Biochemist: The target is 4-hydroxybenzoyl-CoA thioesterase from Pseudomonadota.

Target sequence: MSFVSRQIVRFAHVDAAGIVFYPRYFEMLNAAVEDYFAALGASFAQMHATRRLGVPTVSLSAEFVAVSRLGDELDLALSVRRVGSSSATIGVEVSCGGEQRFRGEVVLVCMDLDRARAVPWPEDMRPR

Starting minibinder: SERESTVSLEVTAADALEVLEILHALFPLGRLSIRRLPGSKGPPFGTAIRRDAKDNRLAVEITRRQYREFAAEWRRRRQ

Folding the sequences together gives this model.
């Protein structure tokens, strides 16, 4: 099953040539992950404040296939590839008007923020 | 042989931002991977690649060809 986060490339995302700069792609990817968990009913704000849980990214692989530019409307499609007891591997495909722009994979960990340790996914936060 | 091998750059998250700036300028269409190193503390690297994330250690993995051009530009900026 895939989830799509739609985001617009803004001036803050681009370099002087109007091309999306690598760290801003990663921030957009993080926002898409946040959107996914919110759709599960487990917003990051609620997880942090109420449950003291976080979902840090512990690894990222990235292939930049074509540039994205100021004003582009990007579809960030997330797909769950693997779910461990405390981790998840999420595939990311970014397109604009059907053209592939970025292909990647992130590994997430469910973490107890107070103890700084990985913990099993709560059932209602478990990626699927 | 060198074209098929990779280099892992172990840096703070703050230095990782500059590494990514240089890699973007040199190789706007390319591949890389990033992972959080064991014992690293602080927020996720994707959200916190910034100057104030000093306790967060990352490994940025690129090809040896990318590294040669990166290293030349890295040295230029420090001189």
């Amino acid at each position: 099953m895939s989830f799509v986060s739609r985001q617009i490339v803004r001036f803050a995302h681009v370099d002087a040539a109007g091309i999306v700069f690598y760290p801003r792609y990663f921030e957009m990817l993080n926002a898409a992950v946040e959107d996914y968990f919110a759709a599960l009913g487990a917003s990051f704000a609620q997880m942090h404040a109420t449950r003291r849980l976080g979902v840090p990214t512990v690894s990222l692989s990235a292939e930049f296939v074509a540039v994205s530019r100021l004003g582009d409307e990007l579809d960030l499609a997330l797909s769950v590839r693997r779910v461990g007891s405390s981790s998840a591997t999420i595939g990311v495909e970014v397109s604009c008007g059907g053209e592939q722009r970025f292909r990647g994979e992130v590994v997430l960990v469910c973490m107890d923020l107070d103890r700084a340790r990985a913990v099993p996914w709560p059932e209602d936060m478990r990626p699927r | 042989s060198e074209r098929e091998s990779t280099v892992s750059l172990e840096v703070t998250a703050a230095d990782a931002l500059e590494v990514l700036e240089i890699l973007h300028a040199l190789f706007p269409l390319g591949r890389l991977s990033i992972r959080r190193l064991p014992g690293s503390k602080g927020p996720p690297f994707g959200t916190a690649i910034r100057r104030d994330a000093k306790d967060n250690r990352l490994a940025v993995e690129i090809t040896r060809r990318q590294y040669r051009e990166f290293a030349a530009e890295w040295r230029r900026r420090r001189q």

Structural biologist: All structures and binding changes here are computed predictions, unconfirmed by measurement.

Biochemist: What does the binder mutation Arg35→Pro do?

Structural biologist: It is predicted to be very damaging. Arg35 sits in a binder strand that pairs with a target strand, and rests against target Ser59. Proline only grazes Val58 and Ser59, the binder shifts, and its Arg36 loses a backbone hydrogen bond to target Val58. Proline's constrained backbone probably distorts the pairing.

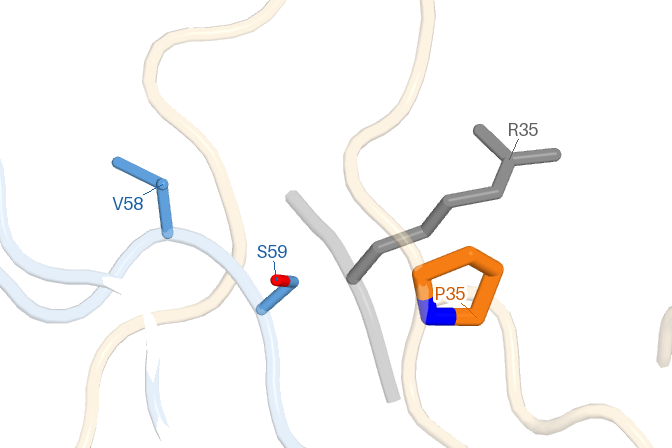
Arg35→Pro beside target Val58 and Ser59, with the old side chain gray, the new one orange and target residues blue. Each close-up shows one of several predicted models, with close polar atoms joined by dashes; the discussion ignores those that don't recur across predictions.

Biochemist: And Ser33→Leu + Ile34→Gln, in the same strand?

Structural biologist: Predicted binding is far weaker. Ser33 originally meets target Ser61, while Ile34 touches target Phe26 and pairs with the Leu60 backbone. The mutant cannot be placed reliably. A polar glutamine may suit Phe26 poorly, but this trial cannot separate the mutations.

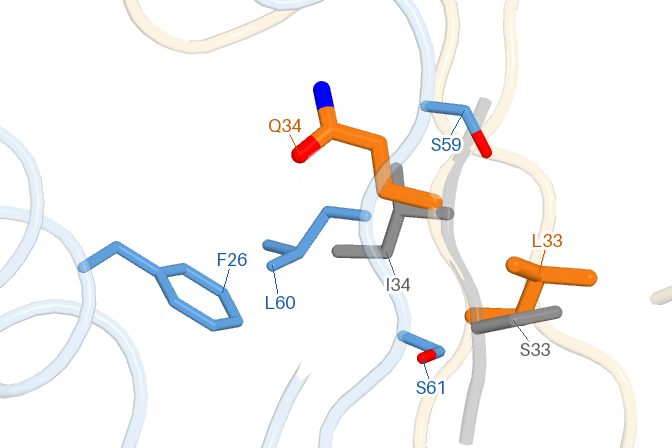
Ser33→Leu + Ile34→Gln near target Phe26, Leu60 and Ser61.

Biochemist: What about His24→Glu in the binder's first helix?

Structural biologist: That is predicted to diminish binding. Both side chains lie against target Phe21 and Tyr22, but histidine hydrogen-bonds to target Asp15, whereas glutamate brings a second negative charge beside it. Repulsion is a likely cause.

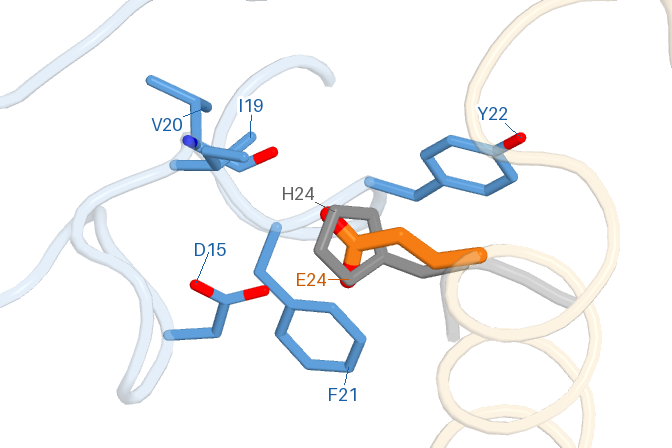
His24→Glu with target Asp15, Phe21 and Tyr22.

Biochemist: How does Leu20→Tyr fare, a helical turn away?

Structural biologist: Predicted binding is weaker. Leucine nestles against target Tyr22, Pro23 and Phe26. Tyrosine keeps Pro23 and reaches Phe21 but gives up the others, and binder Leu17 also loses touch with Pro23.

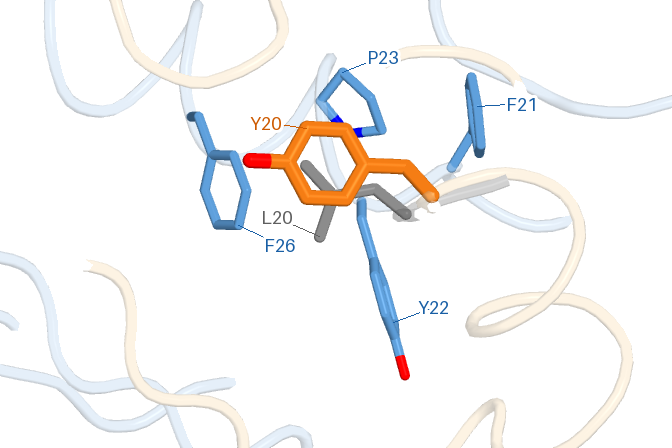
Leu20→Tyr among target Phe21, Tyr22, Pro23 and Phe26.

Biochemist: And Leu20→Trp?

Structural biologist: It too is predicted to be damaging. Tryptophan retains leucine's partners and adds target Phe21, yet binder Leu17 again parts from target Pro23. Both aromatic replacements may be too bulky for the helix to seat well.

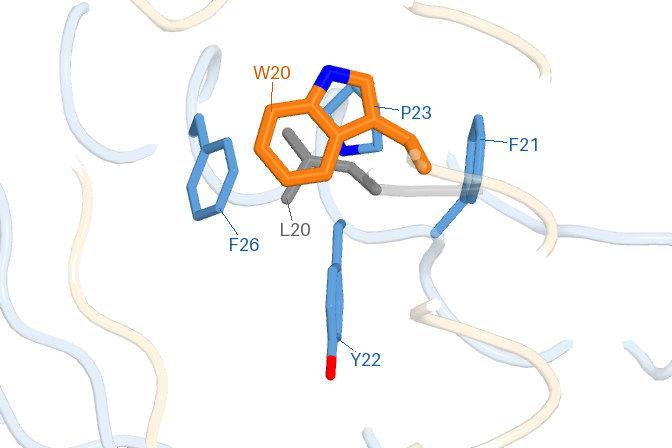
Leu20→Trp among target Phe21, Tyr22, Pro23 and Phe26.

Biochemist: What happens with Gly46→Asp, in the loop after the binder's pairing strand?

Structural biologist: It is predicted to be tolerated, with no clear gain, so the starting design remains the template, the best so far. Glycine only brushes target Phe26, Glu27 and Asn30, and aspartate is similarly marginal at Asn30 and Thr57. Binder Thr47 and Ala48 pick up contacts nearby, without evident benefit.

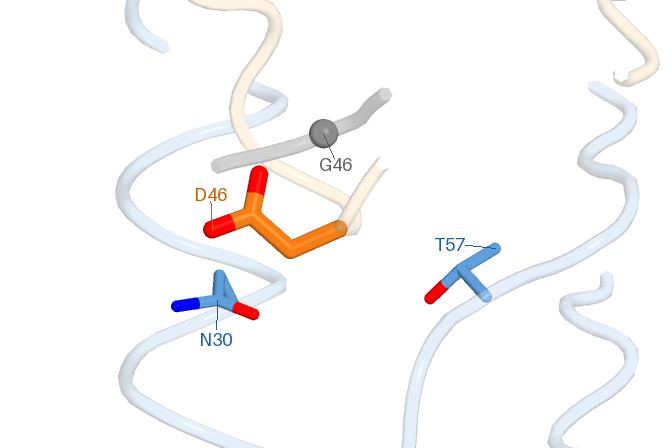
Gly46→Asp near target Asn30 and Thr57, with the old binder overlaid on the new pose.

Biochemist: What about Gly30→Lys, at the start of that strand?

Structural biologist: This is predicted to diminish binding sharply. Glycine makes a backbone hydrogen bond with target Phe64, while the lysine variant has no dependable binding position. A long, charged side chain may not fit this aromatic corner.

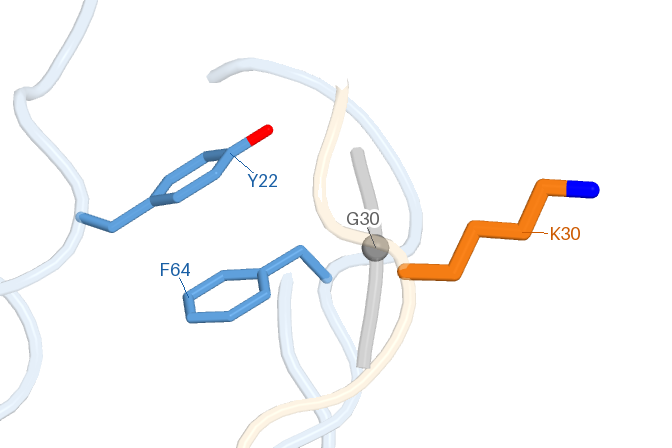
Gly30→Lys beside target Tyr22 and Phe64.

Biochemist: Back in the helix, what does His24→Leu do?

Structural biologist: Predicted binding is much weaker. Leucine cannot reproduce histidine's hydrogen bond to target Asp15, and no convincing complex emerges. Together with the glutamate trial, this suggests the position needs a hydrogen-bond donor that can also lie against aromatic rings.

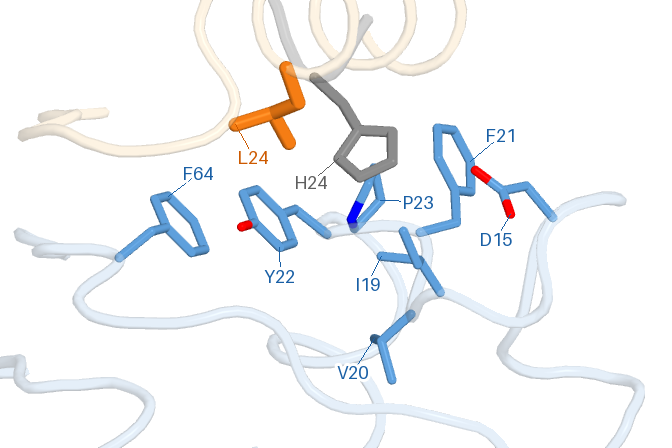
His24→Leu with target Asp15, Ile19, Phe21 and Tyr22.

Biochemist: And Thr47→Pro in the binder loop?

Structural biologist: It is predicted to boost binding, and becomes the template. Threonine hardly reaches target Asn30, whereas proline settles against target Leu29, Asn30, Thr57 and Val106. Binder Ala48 now touches target Glu27 and Asn30, hydrogen-bonding to the latter through its backbone. The ring plausibly fills a partly hydrophobic patch while steadying the loop.

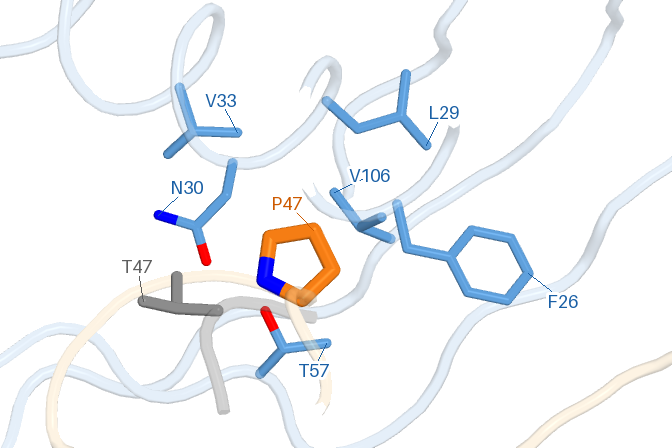
Thr47→Pro among target Leu29, Asn30, Thr57 and Val106, with the old binder overlaid on the new pose.

Biochemist: On that template, how does Ser1→Gly + Phe70→Leu do?

Structural biologist: The pair is predicted to be damaging. Neither the binder's first residue nor position 70, in its second helix, holds a steady target contact before or after, so the interface offers no explanation.

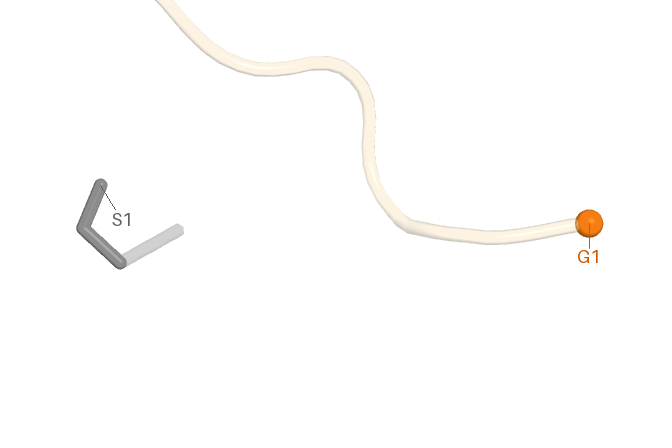
Ser1→Gly, with the old binder overlaid on the new pose and no target residue close enough to draw.

Biochemist: What about Ile34→Met in the strand?

Structural biologist: Predicted binding is weaker. Methionine keeps both the contact with target Phe26 and the backbone bond to Leu60, while the hydrogen bond to target Asn30 passes from binder Ala48 to Gly46. Isoleucine's branched, less flexible side chain may support the strand better.

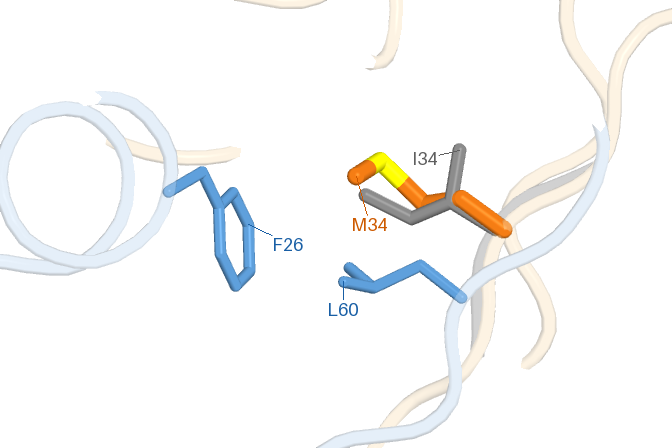
Ile34→Met beside target Phe26 and Leu60.

Biochemist: And Ala48→Pro in the loop?

Structural biologist: Predicted binding is about unchanged, so the template stays. Proline abandons alanine's contacts with target Glu27 and Asn30 and merely skims Thr57, while binder Pro47 loses target Leu29 and Thr57. New backbone hydrogen bonds from binder Gly46 to Asn30 and Thr57 may compensate.

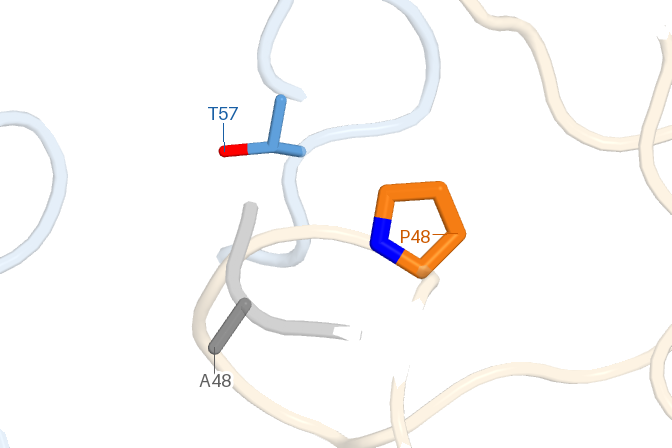
Ala48→Pro near target Thr57, with the old binder overlaid on the new pose.

Biochemist: What comes of Asn56→Gln + Glu69→Ala?

Structural biologist: Together they are predicted to be advantageous, and both join Pro47 in the template. Neither position, in a binder loop and the second helix respectively, steadily touches the target in either form. Binder Gly46 gains a backbone hydrogen bond to target Asn30, but how that arises, and which mutation matters, is unclear.

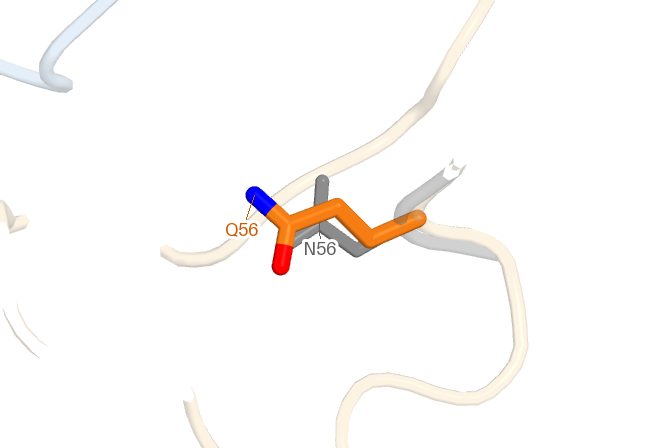
Asn56→Gln, with no target residue close enough to draw.

Biochemist: How about Leu32→Gly in the strand?

Structural biologist: It is predicted to diminish binding greatly. The backbone bond to target Ala62 survives, but leucine's packing against target Tyr22 and Phe64 disappears. Binder Pro44 also loses its backbone bond to target Val55. Strand pairing apparently needs hydrophobic support here.

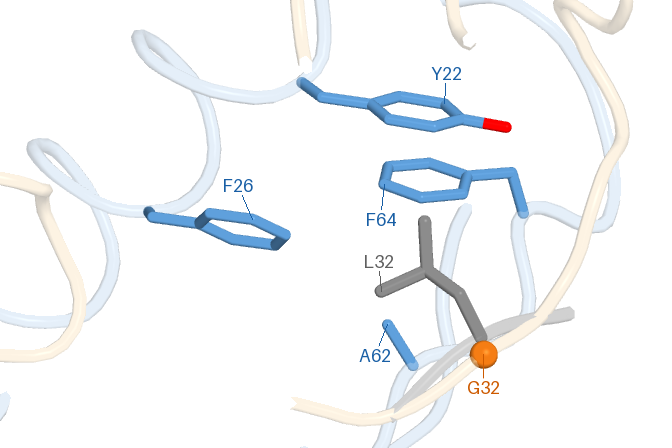
Leu32→Gly among target Tyr22, Phe26, Ala62 and Phe64.

Biochemist: And Arg36→Gly + Phe45→Tyr, in the strand and loop?

Structural biologist: Predicted binding is far weaker. Glycine keeps the backbone bond to target Val58 but loses arginine's packing there. In this template, binder Phe45 lies against target Phe44, Met47, His48, Gly54 and Val55; tyrosine instead meets target Pro56 and Met111. A looser strand, the displaced ring or both could be responsible.

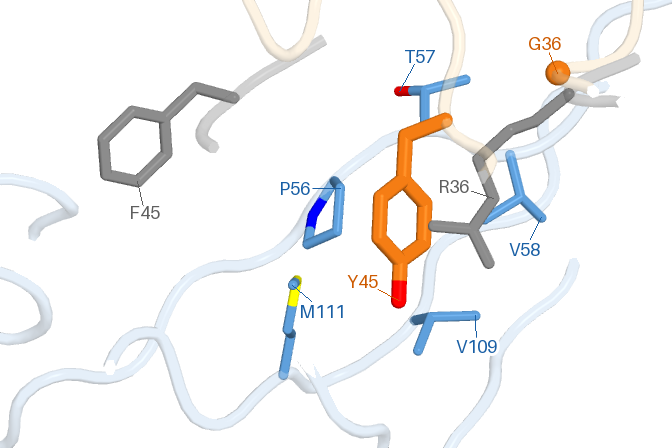
Arg36→Gly + Phe45→Tyr near target Pro56, Val58 and Met111, with the old binder overlaid on the new pose.

Biochemist: What does Gly30→His do?

Structural biologist: It is predicted to be damaging. Histidine preserves the backbone bond to target Phe64 and adds packing and a hydrogen bond with target Tyr22. However, binder Leu23 loses Tyr22 and binder Leu29 loses Phe64. As with lysine, a side chain here may crowd its neighbors.

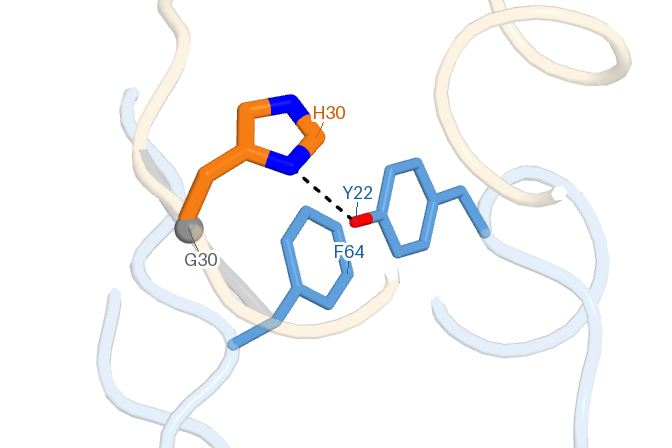
Gly30→His beside target Tyr22 and Phe64.

Biochemist: Which design is best overall?

Structural biologist: The one carrying Thr47→Pro + Asn56→Gln + Glu69→Ala. Its predicted binding is far stronger than the starting design's, and its interface is modelled with confidence.

Its sequence: SERESTVSLEVTAADALEVLEILHALFPLGRLSIRRLPGSKGPPFGPAIRRDAKDQRLAVEITRRQYRAFAAEWRRRRQ

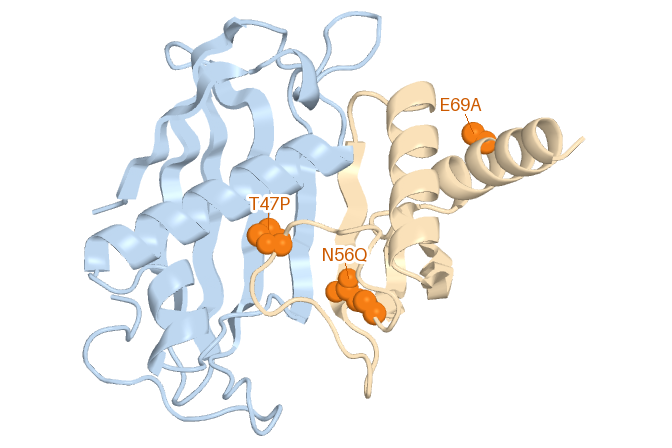
The final complex, with the target pale blue, the binder pale orange and side chains that differ from the start as orange spheres.

Biochemist: So what does this target want from a binder?

Structural biologist: The predictions favor a strand paired with target Val58, Leu60, Ala62 and Phe64, carrying glycine at binder position 30, hydrophobic leucine at 32 and branched isoleucine at 34. In the binder helix, they favor a moderately sized Leu20 against target Tyr22, Pro23 and Phe26, and His24 as a partner for target Asp15. In the binder loop, proline suits position 47, while 46 and 48 allow some variation. Keeping binder Arg36 and Phe45 looks prudent, though they are only changed together.

They disfavor proline at binder position 35, lysine or histidine at 30, large aromatics at 20, an acidic or purely aliphatic side chain at 24, and stripping the side chain from 32.